# Substitutions in a minibinder against cytochrome c

The target is cytochrome c from Bacteroidota.

Target sequence: MKYLQLALLLFTIFGCSNNDQKPSTTPEAPQSAAAAQLEEGEHLFKINCAQCHMPAKDFAAPALAAVEKRWANKSLLYEFVRNSQEVIKKDKYAADLFEKWKQAPMLPFEDLTNAEIDAIFAYCNSVAPRQ

Starting binder sequence: SKYLKMKFENMMIAGNNLVDRYKEGDESVEPEDLVIRYGKLAQSLSEISKDDPDYEEFLKSLEAFEEKVVKIVAAQ

Structure prediction before any mutation:
Amino acid sequence: MKYLQLALLLFTIFGCSNNDQKPSTTPEAPQSAAAAQLEEGEHLFKINCAQCHMPAKDFAAPALAAVEKRWANKSLLYEFVRNSQEVIKKDKYAADLFEKWKQAPMLPFEDLTNAEIDAIFAYCNSVAPRQ
Amino acid sequence: SKYLKMKFENMMIAGNNLVDRYKEGDESVEPEDLVIRYGKLAQSLSEISKDDPDYEEFLKSLEAFEEKVVKIVAAQ
Repeated sequence: MKYLQLALLLFTIFGCSNNDQKPSTTPEAPQSAAAAQLEEGEHLFKINCAQCHMPAKDFAAPALAAVEKRWANKSLLYEFVRNSQEVIKKDKYAADLFEKWKQAPMLPFEDLTNAEIDAIFAYCNSVAPRQ
Repeated sequence: SKYLKMKFENMMIAGNNLVDRYKEGDESVEPEDLVIRYGKLAQSLSEISKDDPDYEEFLKSLEAFEEKVVKIVAAQ
């Protein structure tokens, strides 16, 4: 009993000396295009996609991680994101996907650029479990 | 607005499909996923004006969806 009380009284702190004026000497995240892309992708995913998609799990719609590897033509994937209903009319894989998901409609996103769509995919890829 | 109503309608179709997948034994759909879906549907409806002439129909659809989810969760 005595040693427990004594130890409490003498142990003040490890002094996380918050005066580390050297955050610049630790490796920090650079102001990289890649970090900016992931941040933009997360934002765009949350406001446009998260109602139906999860990055790594099938939900109301398919998981988006590695989606660009599932499409033979990435240009067609961009068109699908912008207007899935038009692509379904002309592409067998898109039509089969629509049927597999019980014809659940996806909203058009005609204002998304290829770079914004790439950012969404990069975000989803970044949060997926590694194989 | 027309966009917000189309969003709710599309989410309801996909949500009912999610319930159907669960009932069909799709192991990738968990009861928690259905609760999450209900929350997203409720948020979508909250963005639509209560003065919209379709609001009551949407509310009834949301309530019917909630009933399905409650029955599934209660059976766990």

Every structure described here, and every gain, loss or lack of change in binding, is a computed estimate and not a measurement.

1. What does E30R, in the loop between the binder's first two helices, do to the complex? It is predicted to destabilize it, so the starting design is kept. Glu30 forms a salt bridge with target Lys57, whereas Arg30 touches and hydrogen-bonds to target His43, with the binder sitting differently. Reversing the charge probably costs an attraction that the new contact does not repay.

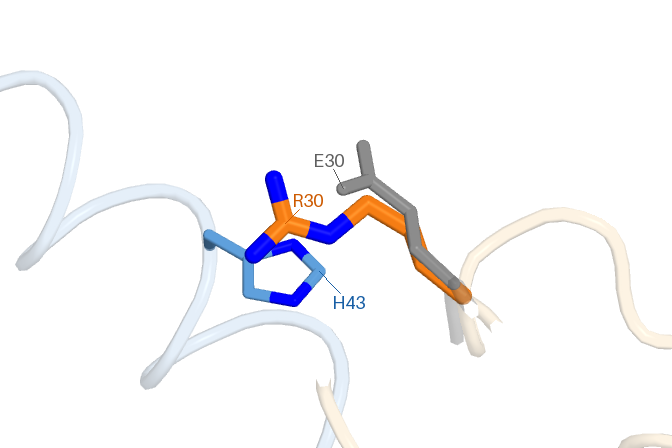
E30R near target His43, with the old binder overlaid on the new pose, the old side chain gray, the new one orange and the target residue blue. Only one of the repeated predictions is pictured each time, with dashes for its possible hydrogen bonds; the text follows the consensus of the predictions, so the two can differ.

2. How does L18Y, in the binder's first helix, affect computed binding? It goes down sharply, and the substitution is dropped. Leu18 rests against target Phe59, a good match of nonpolar side chains, and the variant cannot be placed reliably on the target. Tyrosine may be too bulky or too polar for this spot.

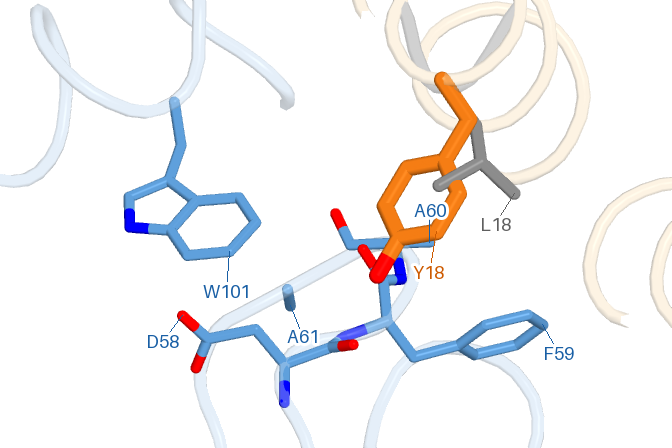
L18Y overlaid on the earlier pose, with target Asp58, Phe59, Ala60, Ala61 and Trp101.

3. What happens when N17L in the first helix is combined with K40A in the second? The pair is predicted to destabilize the complex greatly, and neither is kept. Asn17 hydrogen-bonds to the backbone of target Trp101 and Lys102, while binder Lys40 bonds to the backbone of target Ala50 and lies against target Gln51 and Phe59. Neither new side chain can make such bonds, which may be why no dependable arrangement emerges, but their effects cannot be separated.

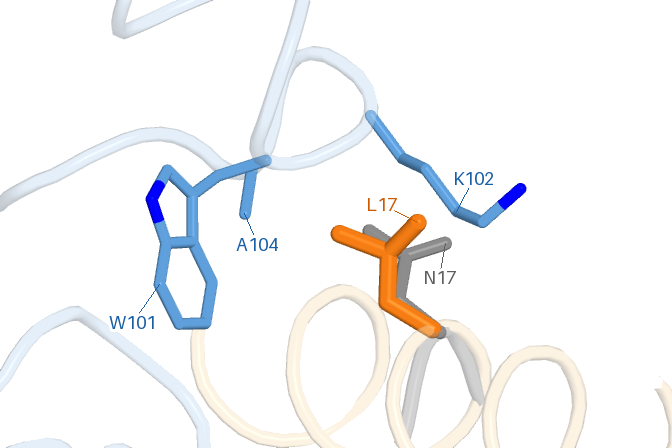
N17L overlaid on the earlier pose, with target Trp101, Lys102 and Ala104.

4. How does the design respond to N17R alone? Computed binding falls steeply, so Asn17 stays. The variant has no trustworthy position on the target. Arginine can donate hydrogen bonds but is much longer than asparagine, which suggests that the backbone of target Trp101 and Lys102 needs a partner of the proper reach as well as polarity.

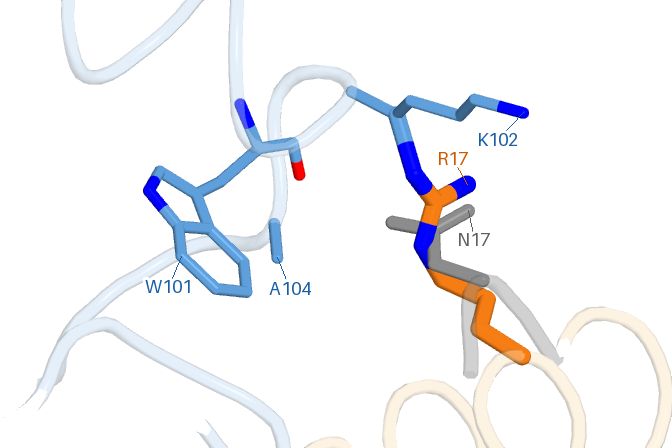
N17R with target Trp101, Lys102 and Ala104.

5. What is the effect of M11A in the first helix? It is predicted to destabilize the complex strongly and is discarded. Met11 lies against target Gln51, and with alanine the binder's placement becomes uncertain. A lone methyl group probably cannot fill the space that the long, flexible methionine occupies.

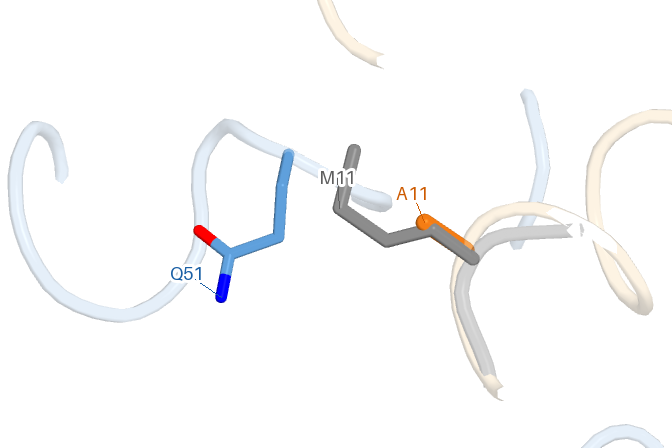
M11A overlaid on the earlier pose, with target Gln51.

6. What follows from N10Y, at the neighboring binder position? Computed binding goes up, and this variant becomes the best design so far. Asn10 touches only target Pro105, while Tyr10 extends across target Pro105, Met106 and Leu107. This stretch is nonpolar, so a broad aromatic ring plausibly covers it better than a small amide does.

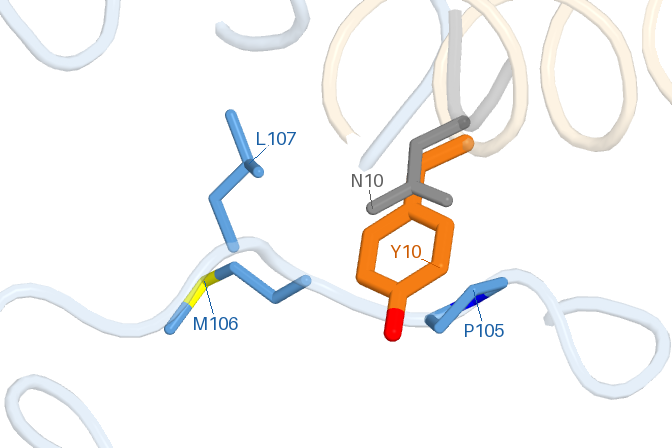
N10Y with target Pro105, Met106 and Leu107.

7. With Tyr10 in place, what does R21V in the first helix do? It is predicted to destabilize the complex greatly, and Arg21 is retained. The arginine hydrogen-bonds to the backbone of target Phe59 and leans on target Trp101, while the valine variant cannot be positioned with confidence. Valine offers no polar interaction in exchange and is poorly suited to helices, and either fact could contribute.

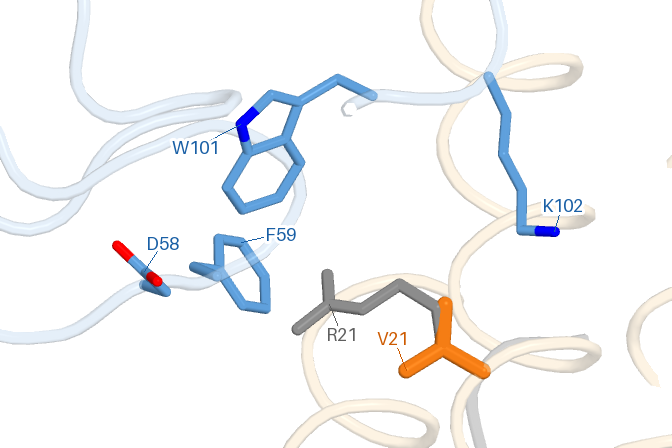
R21V overlaid on the earlier pose, with target Asp58, Phe59, Trp101 and Lys102.

8. How do D33L and K40V, both in the second helix, fare together? Computed binding drops a long way, and both are set aside. Binder Asp33 forms a salt bridge with target Lys57, binder Lys40 bonds to the backbone of target Ala50, and both touch target Phe59. The nonpolar replacements cannot supply those polar links, a possible reason that no reliable complex is found. Neither substitution can be blamed individually.

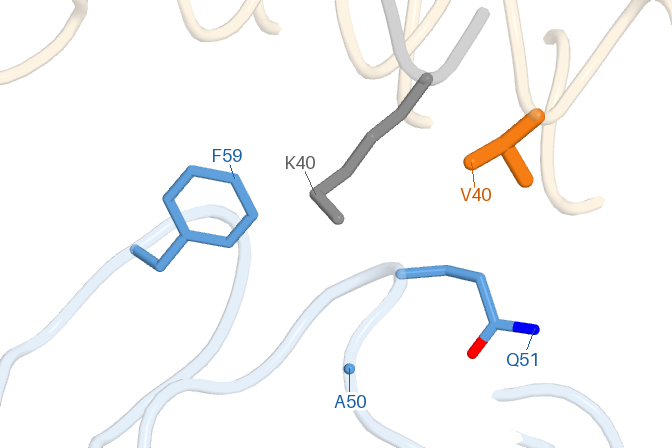
K40V with target Ala50, Gln51 and Phe59.

9. What does L18E do in the first helix? It is predicted to destabilize the complex severely, so Leu18 remains. The binder's placement is again unresolved, and a charged carboxylate would probably be costly to bury beside target Phe59. Together with step 2, this suggests a preference for a medium-sized nonpolar side chain.

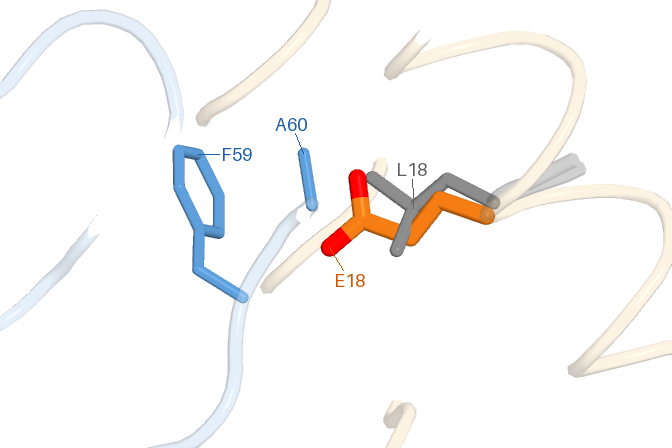
L18E with target Phe59 and Ala60.

10. What comes of pairing E24Y in the first helix with D33T in the second? Computed binding goes far down, and the pair is rejected. Glu24 and Asp33 form salt bridges with target Lys102 and Lys57, respectively, and the variant has no clear docking position. Removing negative charges that face these lysines is a plausible cause, though the share of each substitution is unknown.

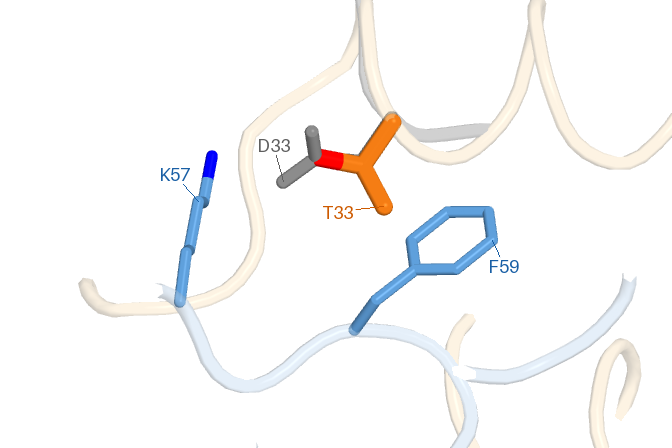
D33T overlaid on the earlier pose, with target Lys57 and Phe59.

11. How does the complex respond to M6Y with A14S, both in the first helix? It is predicted to be much less stable, and neither is carried forward. Binder Met6 sits against target Leu107, and binder Ala14 only grazes target Ala60 and Ala104. The variant yields no dependable structure, so the cause remains open: the ring might fit poorly at position 6, or the hydroxyl might be unwelcome at position 14.

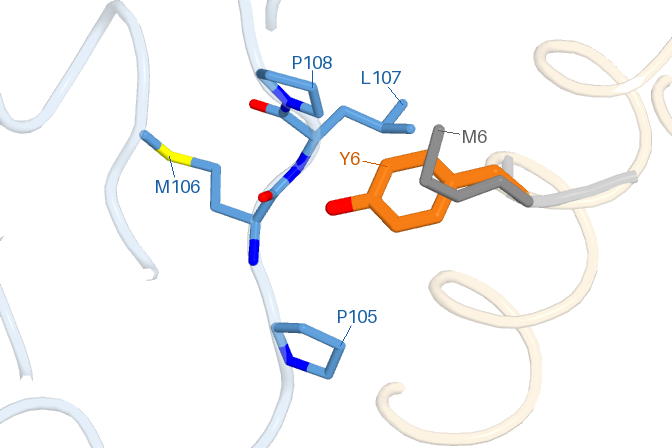
M6Y overlaid on the earlier pose, with target Pro105, Met106, Leu107 and Pro108.

12. What is the effect of R37L in the second helix? It is predicted to stabilize the complex greatly, and Leu37 joins Tyr10 in the best design so far. Arg37 hydrogen-bonds to the backbone of target Gln51 and touches target Phe59, while Leu37 keeps only the Phe59 contact. The contacts alone do not explain so large a gain. Leucine may suit the aromatic ring better because it covers it without drawing a charge away from water.

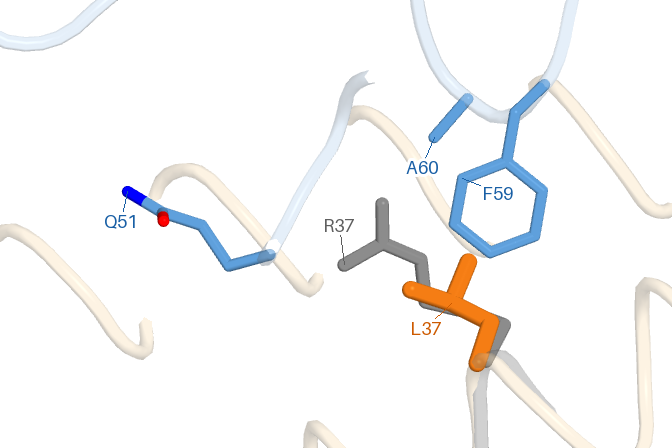
R37L with target Gln51, Phe59 and Ala60, the old binder overlaid on the new pose.

13. What happens with Y3R in the first helix and S44A in the second? Computed binding rises, and both are carried forward. Tyr3 lies against target Leu107, whereas Arg3 hydrogen-bonds to the backbone of target Pro108. Binder position 44 makes no lasting contact with the target in either form, although alanine generally favors a helix. The gain could come from the new bond, a steadier helix or both.

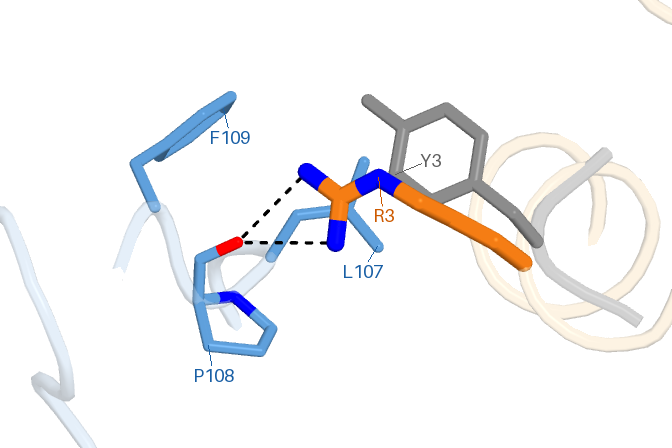
Y3R with target Leu107, Pro108 and Phe109.

14. How does the loop substitution E30R fare in the best design so far? Computed binding is essentially unchanged, and Glu30 is kept. The salt bridge to target Lys57 disappears, and Arg30 merely brushes that lysine. Since the same substitution is unfavorable in step 1, the bridge may matter less once other parts of the interface have improved.

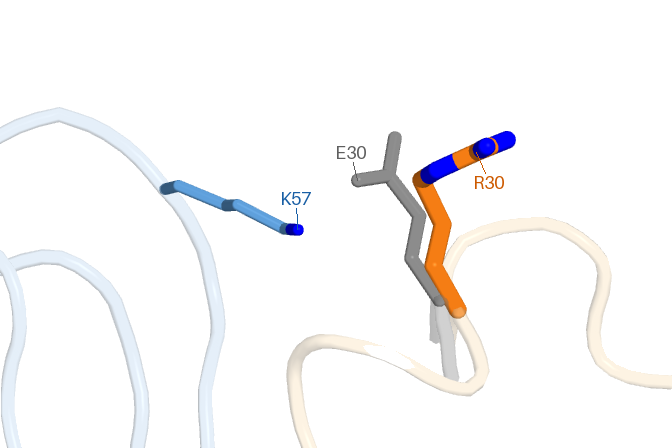
E30R with target Lys57.

15. What does R21D in the first helix do to the complex? Its predicted stability stays about level, so Arg21 remains. The bond to the backbone of target Phe59 and the contact with target Trp101 give way to a salt bridge between binder Asp21 and target Lys102. Binder Leu37 also gains a contact with target Ala60. The new interactions appear roughly to offset the lost ones.

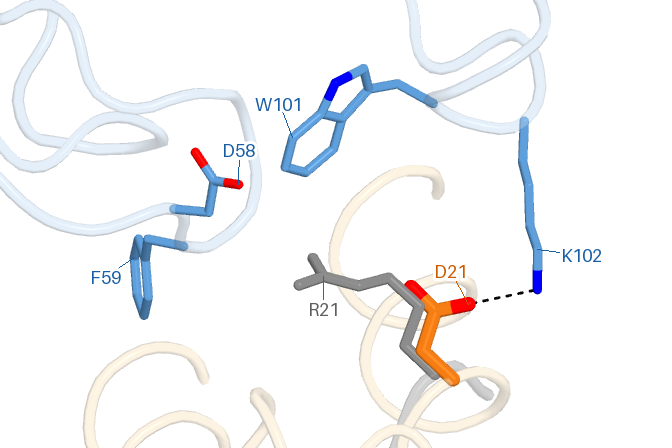
R21D with target Asp58, Phe59, Trp101 and Lys102.

16. What results from Y10L in the first helix together with K40L in the second? The pair is predicted to destabilize the complex and is dropped. Leu10 still touches target Pro105 and Leu107 but misses target Met106. Leu40 stays against target Gln51 and Phe59 but loses both the hydrogen bond and the packing at target Ala50, and binder Lys7 parts from target Gln51. Thinner coverage at either site could account for the decline.

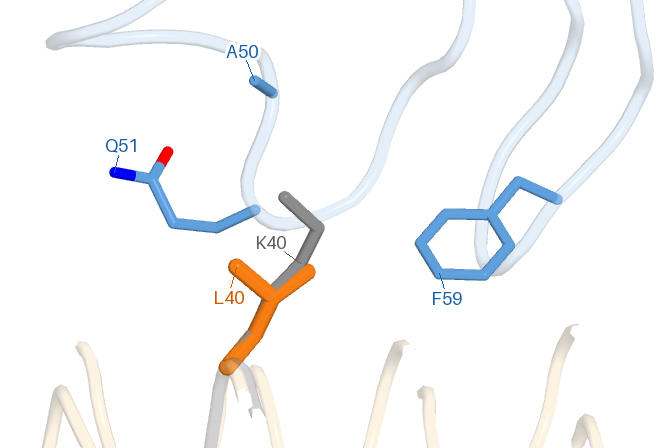
K40L with target Ala50, Gln51 and Phe59.

17. How do L18Y in the first helix and D33G in the second affect computed binding? It goes down, and neither is adopted. Tyr18 touches target Phe59 as leucine does, but Gly33 has no salt bridge to target Lys57 and hardly reaches Phe59. Binder Ile36 loses target Met54, while binder Leu37 gains target Ala60. The missing bridge or glycine's flexibility may be responsible, but so may the tyrosine, given step 2.

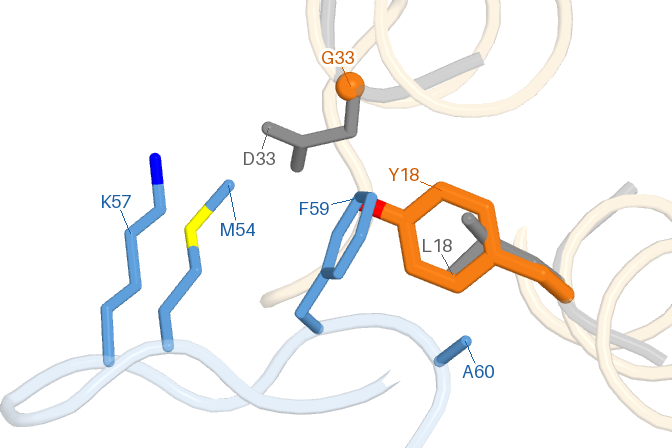
L18Y and D33G with target Met54, Lys57, Phe59 and Ala60.

18. What does K40Y do by itself in the second helix? It is predicted to have little effect on the complex, and Lys40 is retained. Tyr40 lies against target Ala50 and Gln51, giving up lysine's bond to the Ala50 backbone and its contact with target Phe59. That bond therefore seems dispensable here, perhaps because the large ring compensates through packing.

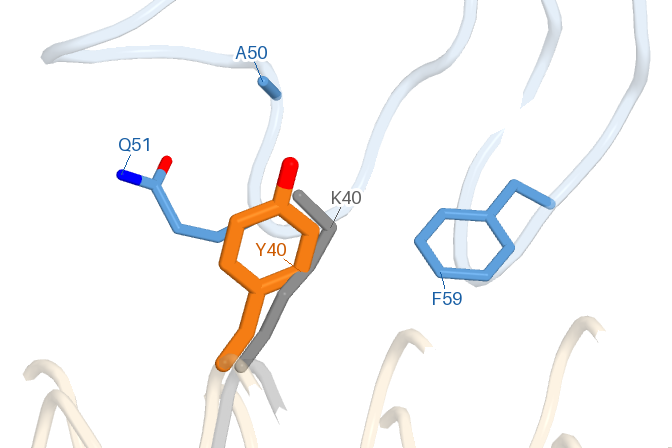
K40Y with target Ala50, Gln51 and Phe59.

19. How does the design respond to R21M in the first helix? Computed binding falls, so Arg21 stays. Met21 rests against target Lys102 instead of bonding to the backbone of target Phe59 and touching target Trp101. Binder Leu18 and Leu37 both gain contact with target Ala60, evidently without making up the difference. Taken with the valine and aspartate variants, this suggests that position 21 benefits from a hydrogen bond or salt bridge to the target.

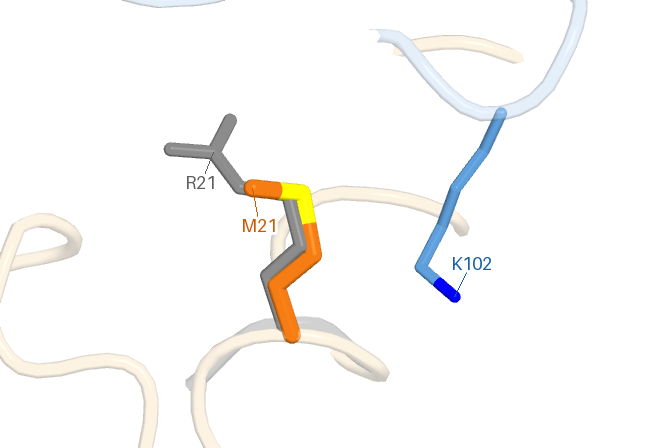
R21M with target Lys102, the old binder overlaid on the new pose.

The best design overall comes from step 13 and carries Y3R, N10Y, R37L and S44A. Its computed binding is far better than that of the starting design, and its interface is predicted with confidence.

Final binder sequence: SKRLKMKFEYMMIAGNNLVDRYKEGDESVEPEDLVILYGKLAQALSEISKDDPDYEEFLKSLEAFEEKVVKIVAAQ

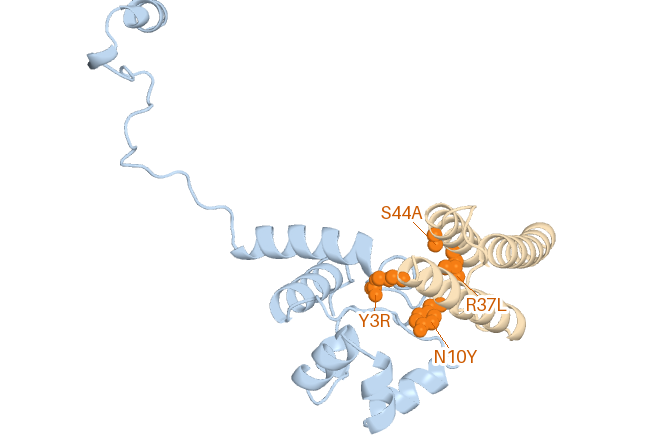
The final complex, with the target pale blue, the binder pale orange and the side chains that differ from the start as orange spheres.

The predictions favor a binder that covers two nonpolar areas of this target. Target Phe59 is surrounded by binder Leu18, Ile36 and Leu37, with leucine preferred over tyrosine or glutamate at position 18 and strongly preferred over arginine at 37. The target stretch from Pro105 to Leu107 favors an aromatic ring at binder position 10, flanked by binder Met6, Lys7 and Ile13. Against target Gln51, the long side chain of binder Met11 does much better than alanine.

Around this packing, the predictions favor polar side chains that meet the target's backbone and lysines. Binder position 17 suits the short amide of asparagine, and position 21 accepts arginine for the backbone of target Phe59 or aspartate for target Lys102. Binder Glu24 and Asp33 are worth keeping opposite target Lys102 and Lys57, as are binder Arg3 and Ala44, although the evidence for all four comes from paired substitutions. In the improved design, position 30 tolerates a charge reversal and position 40 takes lysine or tyrosine.

The predictions argue against extra bulk or charge at binder position 18, a long charged side chain at 17, a very small one at 11 and a purely nonpolar one at 21. They also disfavor every tested combination that removes binder Asp33 or puts an aliphatic side chain at position 40.